# Mutating a nanobody against an Oceanospirillaceae PAS domain-containing protein

Target sequence, from the PAS domain-containing protein: MTQFEDFEALIGNANVGIHCVDKNGYIIYANAQELETLGYQRDEYIGHHVSEFEVEEGSLQQLMFLLNSMSTLENYPYKVKGKNGIKHIVFHSSIYQKEGEFVHTRCFGNEVDPAIFEVYQRLLAQ

Starting nanobody sequence: QVQLVESGGGSVQAGGSLRLSCAASGNTRNIYNMGWFRQGPGKEREGVASIDVGNGRAYYTDSVKGRFTISQDNAKNTIYLQMNSLKPEDTAMYFCAGPVRDEDTGLMGFAYDYWGRGTQVTVSS

Computed backbone of the complex, before any changes:
Amino acid sequence: MTQFEDFEALIGNANVGIHCVDKNGYIIYANAQELETLGYQRDEYIGHHVSEFEVEEGSLQQLMFLLNSMSTLENYPYKVKGKNGIKHIVFHSSIYQKEGEFVHTRCFGNEVDPAIFEVYQRLLAQ
Amino acid sequence: QVQLVESGGGSVQAGGSLRLSCAASGNTRNIYNMGWFRQGPGKEREGVASIDVGNGRAYYTDSVKGRFTISQDNAKNTIYLQMNSLKPEDTAMYFCAGPVRDEDTGLMGFAYDYWGRGTQVTVSS
Repeated sequence: MTQFEDFEALIGNANVGIHCVDKNGYIIYANAQELETLGYQRDEYIGHHVSEFEVEEGSLQQLMFLLNSMSTLENYPYKVKGKNGIKHIVFHSSIYQKEGEFVHTRCFGNEVDPAIFEVYQRLLAQ
Repeated sequence: QVQLVESGGGSVQAGGSLRLSCAASGNTRNIYNMGWFRQGPGKEREGVASIDVGNGRAYYTDSVKGRFTISQDNAKNTIYLQMNSLKPEDTAMYFCAGPVRDEDTGLMGFAYDYWGRGTQVTVSS
């Protein structure tokens, strides 16, 4: 019999930051890696609106527009306000829809070196 | 409730121009981050341009940069899409859309919840 770790444990112990944002902009889930990377306690992040973590003015507007324009984003560079400073994240995101309605995002991301982050920014700009 | 009505669509030859309008009515003070989207024949709906109605900041998809301009007239609760140097691949049904701000918190919604019925743009070669 092949054993498979239950999905909550698998996602919760992943070495990639995982979070979900609902249709109103609130963070409804974050795994341990997400919290560790950003430096937040759970109650400082989950239940908060994503605008609290915007670094560059207008970057959240652009992200919202792109997510609502496309079914997925891949290799997307985004700066996030962490507890102890700016974090350079590259993430992949998609939208869970139910009966055609936006329910929440599925965001998978890792912090990268600022130099690598710049490479992703240049590729996005092309 | 917010209602969005597009106008200004039509047929034009390649290289021509059109200006689309999107008039908003109802509880318009809750509108934030308006956008234009389009859906061409046999294609998925895609974003074209967005504008933050509070400060005028605009973003464009690469395929329209330098050719299209999004703008606003807040006195009329209207956003515009000026489309220049039109190409046959710009042929699509064009929709305006926007998220709304939560009345209690003042925070913007993340999903684009309100959509117009669309206006057709046809560009012939």

Residues are numbered sequentially along each chain, not by an antibody scheme. All structures and changes in binding were computed, not measured.

The site had two main parts. On a target helix, Gln61, Gln62, Phe65 and Asn68 met the binder's CDR2, framework and CDR3 Tyr112. Beside it, a largely hydrophobic patch including target Val21, Met64 and Phe102 received CDR3 Phe110. Target Lys23 and His49 offered hydrogen bonds to the CDR3 backbone.

Each round mutated the best design so far, called the reference, and was compared with it.

## Round 1: R57N

With R57N installed, the nanobody was predicted to be an equivalent binder. In CDR2, Arg57 had formed a salt bridge with target Glu57 and a backbone hydrogen bond to target Gln61. The shorter, neutral Asn57 only grazed both, while binder Thr105 gained a hydrogen bond to target Tyr26. The salt bridge may have been worth little, or the new bond may have compensated. The starting design remained the reference.

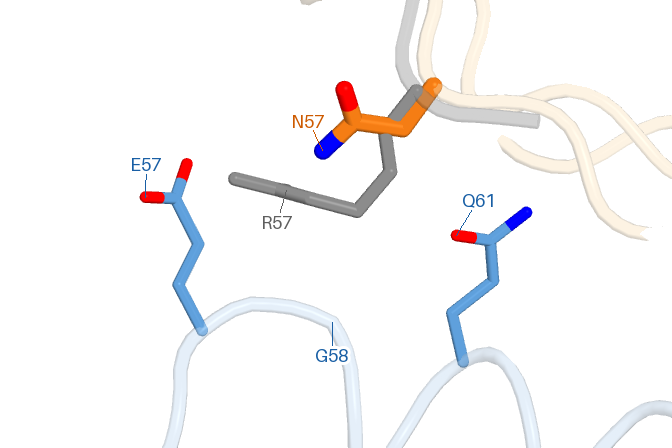
R57N near target Glu57 and Gln61, with the old side chain gray, the new one orange and target residues blue. Dashes in these pictures mark polar contacts in a single prediction; the text counts only contacts that most of the models share.

## Round 2: Y59F+Y112S+D113T

After Y59F+Y112S+D113T, the modelled binder held the target more loosely than the reference did. CDR2 residue 59, stripped of its hydroxyl, shifted from target Gln62 to Leu66. In CDR3, Ser112 lost the tyrosine's contacts with target Asn68, and Thr113 lost a marginal one with target Lys23. Binder Phe110 also gave up some packing and its hydrogen bond to Asn68. A weaker hold on Asn68 may have contributed, though no mutation was tested alone. None was kept.

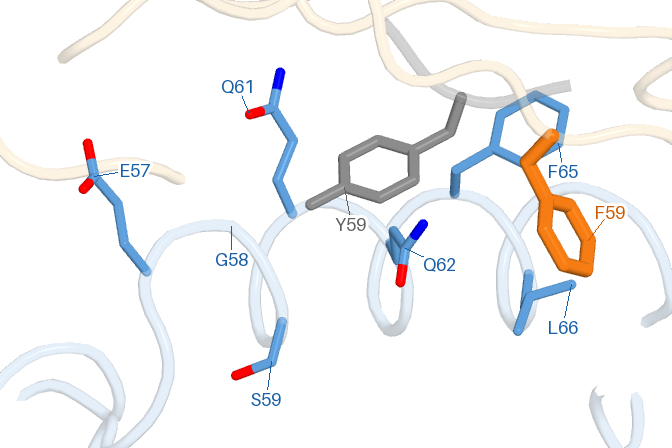
Y59F with target Gln61, Gln62, Phe65 and Leu66.

## Round 3: N33S+A111I

Predicted binding under N33S+A111I was improved. In CDR1, Asn33 had only brushed target Gln61 and Met64, whereas Ser33 hydrogen-bonded to Gln61. In CDR3, Ile111 lay against target Lys23 and Phe102 as alanine had, but without the backbone hydrogen bond to Lys23. Binder Tyr32 also gained contact with target Met64. The new polar bond, the larger hydrophobic side chain or both could explain the gain. This design became the reference.

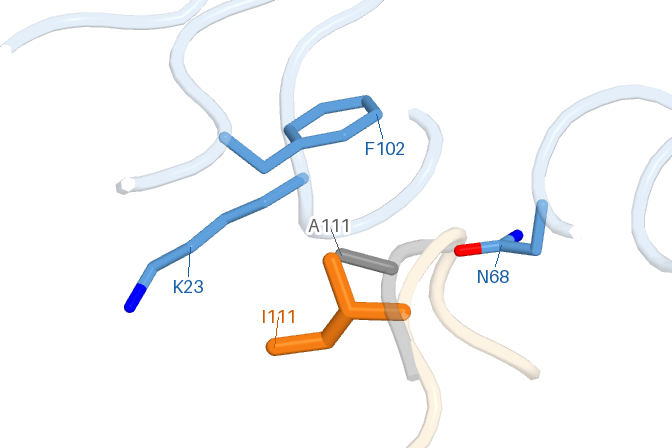
A111I with target Lys23, Asn68 and Phe102.

## Round 4: S33E+R57A+Y112V

With S33E+R57A+Y112V installed, the nanobody was predicted to be a far inferior binder. In the reference, Ser33 had hydrogen-bonded to target Gln61, Arg57 had bonded to the backbone of target Glu57, and Tyr112 had rested on target Asn68. The variant could not be placed reliably on the target, so there were no new contacts to interpret. It was discarded.

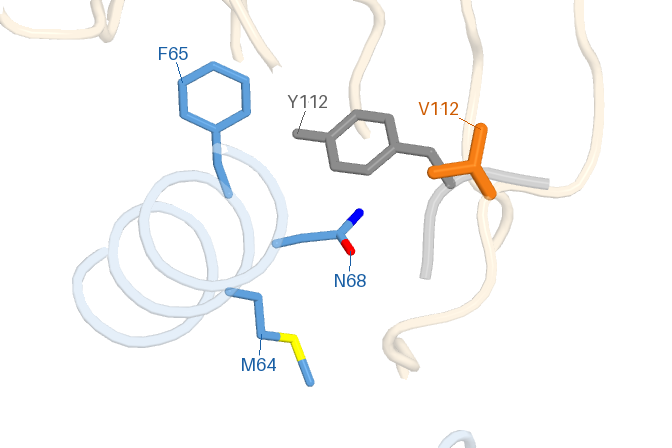
Y112V with target Met64, Phe65 and Asn68.

## Round 5: L107K

After L107K, the binder was expected to grip the target more loosely than the reference. Leucine and lysine at this CDR3 position both lay against target His49. Elsewhere, binder Tyr32 lost contact with target Met64, and binder Phe110 with target Leu60. The cost may therefore have been indirect, but the local contacts did not explain it. The reference stood.

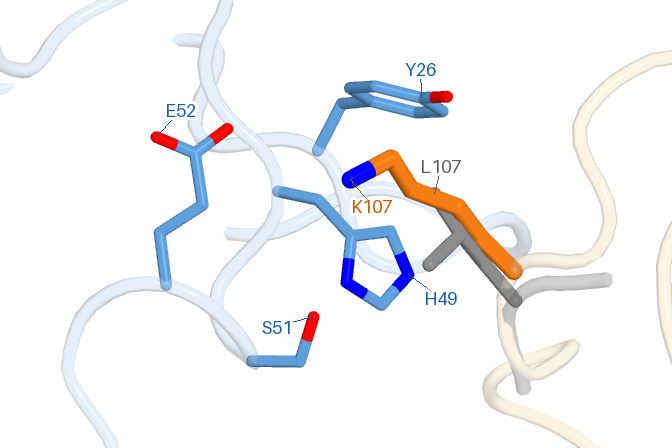
L107K with target Tyr26, His49, Ser51 and Glu52.

## Round 6: P99Q

Computed binding under P99Q was improved. Pro99 in CDR3 had no consistent target contact in the reference, and Gln99 just reached target Met64. Binder Asp52 gained a hydrogen bond to target Gln61, although binder Tyr32 and Phe37 lost contacts with the helix. Replacing proline frees the backbone, which may have let the loops settle more favorably. P99Q joined N33S+A111I in the reference.

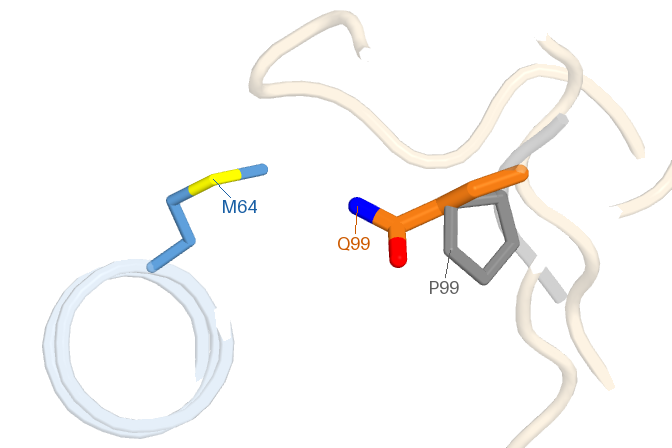
P99Q beside target Met64.

## Round 7: Y59P+L107Y+F110H

With Y59P+L107Y+F110H installed, the design was a much poorer binder in the prediction. Pro59 kept contact with target Gln62 and Phe65, but lost Gln61 and the tyrosine's hydrogen bond to the target Gly58 backbone. Tyr107 still met target His49. His110 retained most of phenylalanine's contacts, losing target Thr105, but put a more polar ring on a hydrophobic surface. That mismatch, or proline distorting CDR2, could account for the drop. The set was rejected.

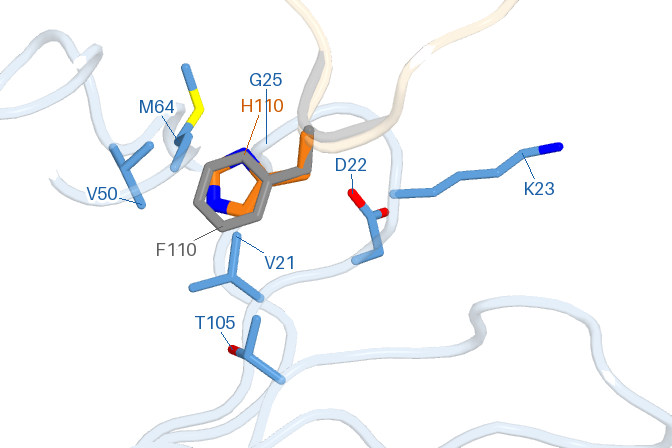
F110H with target Val21, Lys23, Gly25, Met64 and Thr105.

## Round 8: Y112R

After Y112R, the binder was predicted to hold on far more loosely than the reference. Tyr112 had leaned on target Asn68, and with arginine there no dependable binding arrangement emerged. As a lone mutation, this suggested that a flexible, charged chain could not replace the ring, which may also have supported the shape of CDR3. Tyrosine stayed.

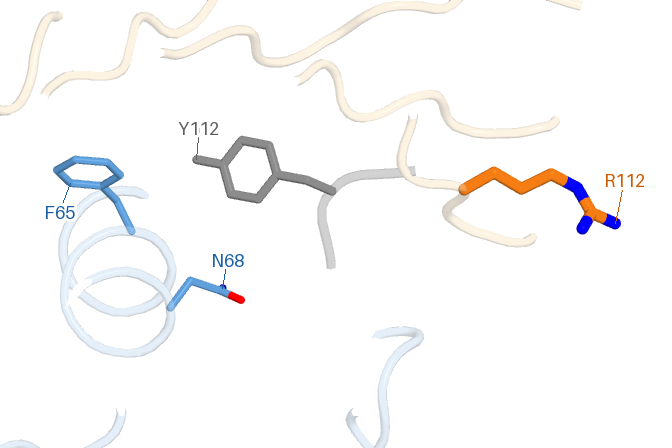
Y112R laid onto the earlier design's pose, with target Phe65 and Asn68.

## Round 9: N55Y+L107M

Modelled binding under N55Y+L107M was impaired. In CDR2, Tyr55 only skimmed target Glu57, as asparagine had, and Met107 kept leucine's contact with target His49. Binder Asp52 lost its hydrogen bond to target Gln61. Neither new side chain found an extra partner, but the contacts gave no clear cause for the decline. Both mutations were dropped.

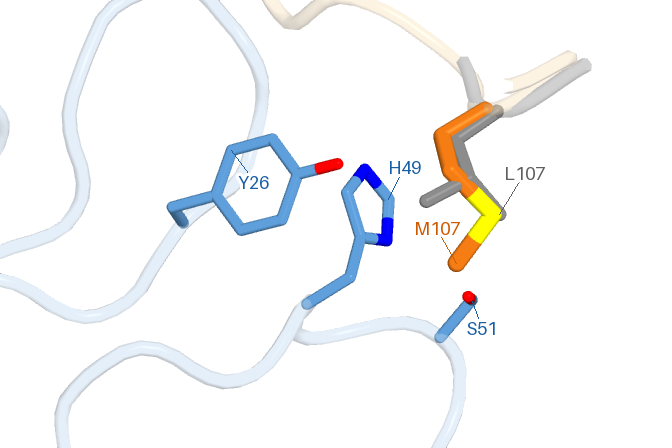
L107M with target Tyr26, His49 and Ser51.

## Round 10: R57H+T105V+G109Y

With R57H+T105V+G109Y installed, the nanobody was computed to be a far inferior binder. His57 lost arginine's contact with target Glu57, and binder Val105 lost threonine's faint one with target Tyr26. Gly109 had sat lightly against target Lys23, Asn24 and Met64, whereas Tyr109 pressed on Asn24. Glycine allows backbone shapes that other residues resist, so replacing it beside binder Phe110 may have strained CDR3, though this was not tested separately. The reference was unchanged.

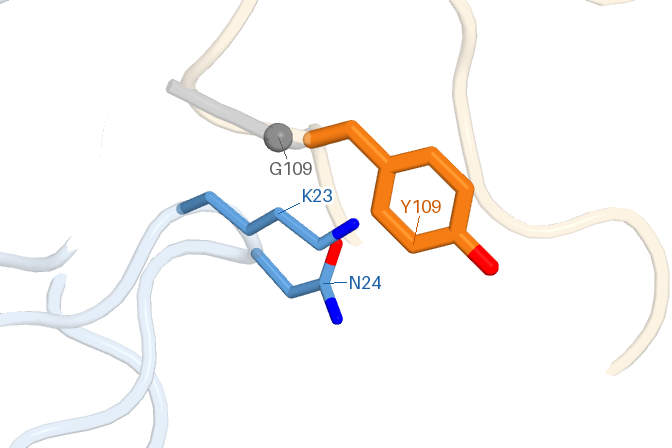
G109Y beside target Lys23 and Asn24.

## Round 11: F110Y

After F110Y, the modelled binder held on about as tightly as the reference. Tyr110 kept the backbone hydrogen bonds to target Lys23 and Asn68, and all the packing except that with target Gly25. The patch appeared to tolerate a hydroxyl without rewarding it. Binder Asp52 lost its hydrogen bond to target Gln61 here too, suggesting that this bond was dispensable. Phe110 was retained.

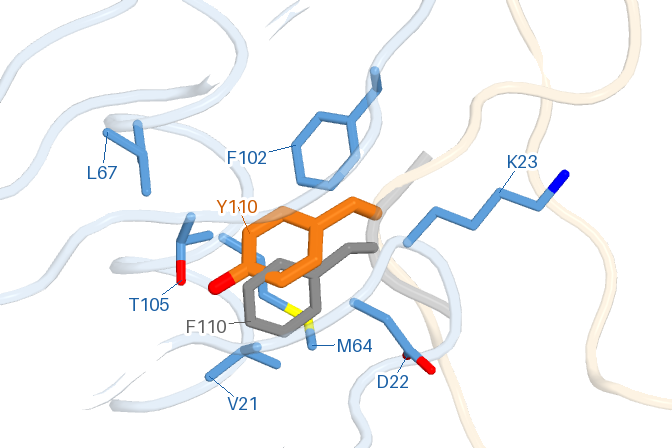
F110Y with target Val21, Lys23, Met64, Phe102 and Thr105.

## Round 12: D52F

Predicted binding under D52F was severely impaired. In CDR2, Phe52 still touched target Gln61 but could not hydrogen-bond to it as aspartate had, and binder Met108 lost contact with the same glutamine. Since the bond had vanished harmlessly in round 11, a bulky, nonpolar ring in a polar spot was the likelier problem. Asp52 stayed.

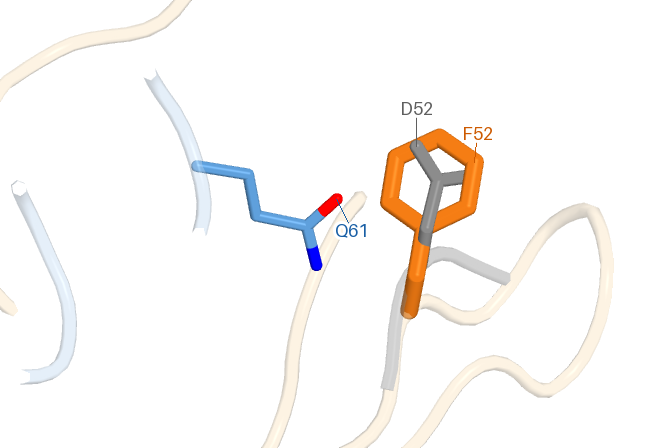
D52F beside target Gln61.

## Round 13: Y32F+Y112L

With Y32F+Y112L installed, the nanobody was expected to be an inferior binder. In CDR1, Phe32 settled against target Gln61, which tyrosine had only grazed, and binder Asp52 lost its bond to that residue. Leu112 preserved contact with target Asn68. Leucine may have been an incomplete substitute for the ring, but its effect could not be separated from that of Y32F. Neither was kept.

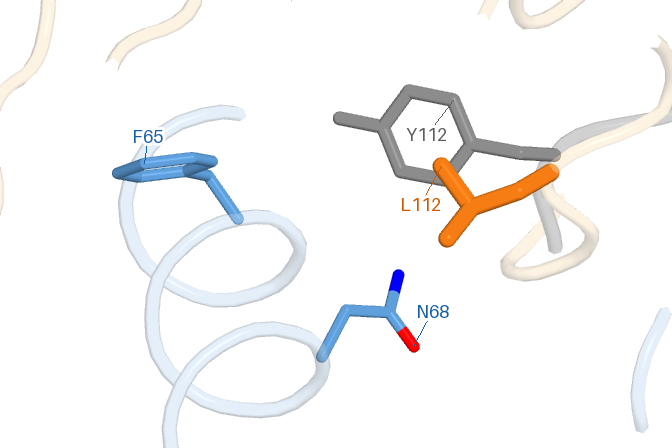
Y112L with target Phe65 and Asn68.

## Round 14: S50L+Y59R+T105Q

After S50L+Y59R+T105Q, the binder's predicted hold was looser than the reference's. In CDR2, Leu50 added target Gln61 to serine's contact with Phe65. Arg59 kept the bond to the target Gly58 backbone and added hydrogen bonds to Gln61 and Gln62. In CDR3, however, Gln105 lost touch with target Tyr26, Ile111 with target Phe102, and Tyr112 with target Asn68. Gains on one loop may have come at the other's expense. The reference stood.

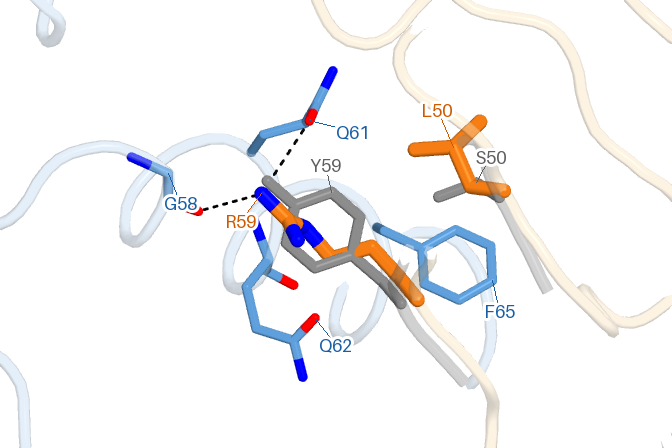
Y59R and S50L with target Gly58, Gln61, Gln62 and Phe65.

## Round 15: N30S+L107K+M108P

Computed binding under N30S+L107K+M108P was improved. CDR1 residue 30 made no lasting target contact before or after, and Lys107 met target His49 as leucine had. Pro108 kept methionine's backbone hydrogen bond to His49 and lay against that residue instead of target Gln61. Binder Ser33 and Gln99 took over from Asp52 in hydrogen-bonding to Gln61, and Ile111 gained a backbone bond with target Lys23.

Proline may have stiffened CDR3 in a useful shape, but it was never tested alone. L107K had been unfavorable by itself in round 5, so it was either outweighed here or better suited to its new surroundings. All three mutations were carried forward.

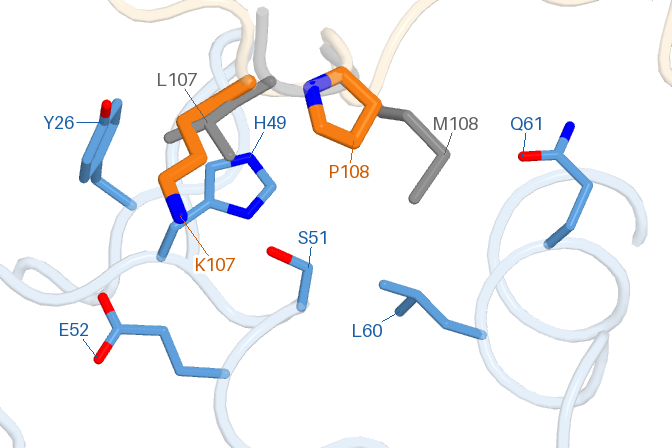
M108P and L107K with target Tyr26, His49, Glu52 and Gln61.

## The final design

The best design carried N30S+N33S+P99Q+L107K+M108P+A111I. It was predicted to bind far better than the starting nanobody, with a confidently modelled interface.

Final sequence: QVQLVESGGGSVQAGGSLRLSCAASGNTRSIYSMGWFRQGPGKEREGVASIDVGNGRAYYTDSVKGRFTISQDNAKNTIYLQMNSLKPEDTAMYFCAGQVRDEDTGKPGFIYDYWGRGTQVTVSS

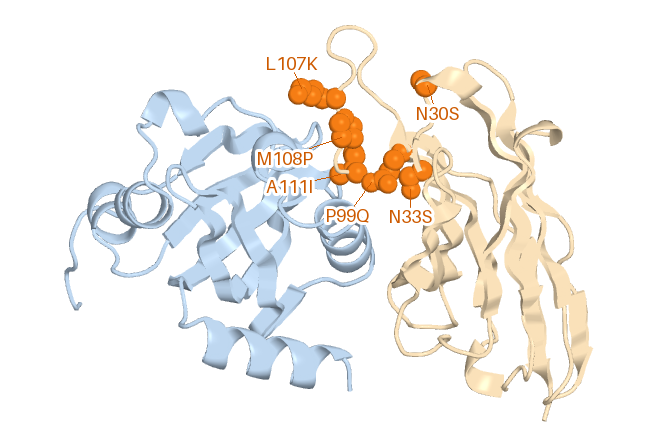
The whole final complex, with the target pale blue, the binder pale orange and side chains that differ from the start as orange spheres.

## What this target wants from a binder

In CDR3, the predictions favored phenylalanine or tyrosine at 110, on the patch formed by target Val21, Met64 and Phe102. The best design followed it with hydrophobic Ile111 against target Lys23 and Phe102, and Tyr112 on target Asn68. Ahead of it, Lys107 and Pro108 met target His49, and Gly109 was retained.

Along the helix, the favored designs offered target Gln61 polar partners, finally the neutral Ser33 and Gln99, while binder Ser50, Tyr59 and Thr61 covered target Phe65. The salt bridge from binder Arg57 appeared optional.

The clearest things to avoid were arginine at binder position 112 and phenylalanine at 52, each predicted to be very costly alone. Every other replacement of Tyr112, every replacement of Tyr59, G109Y and F110H also fared poorly, but were seen only in combinations. Extra hydrogen bonds to the helix brought no predicted gain when CDR3 packing was lost alongside them.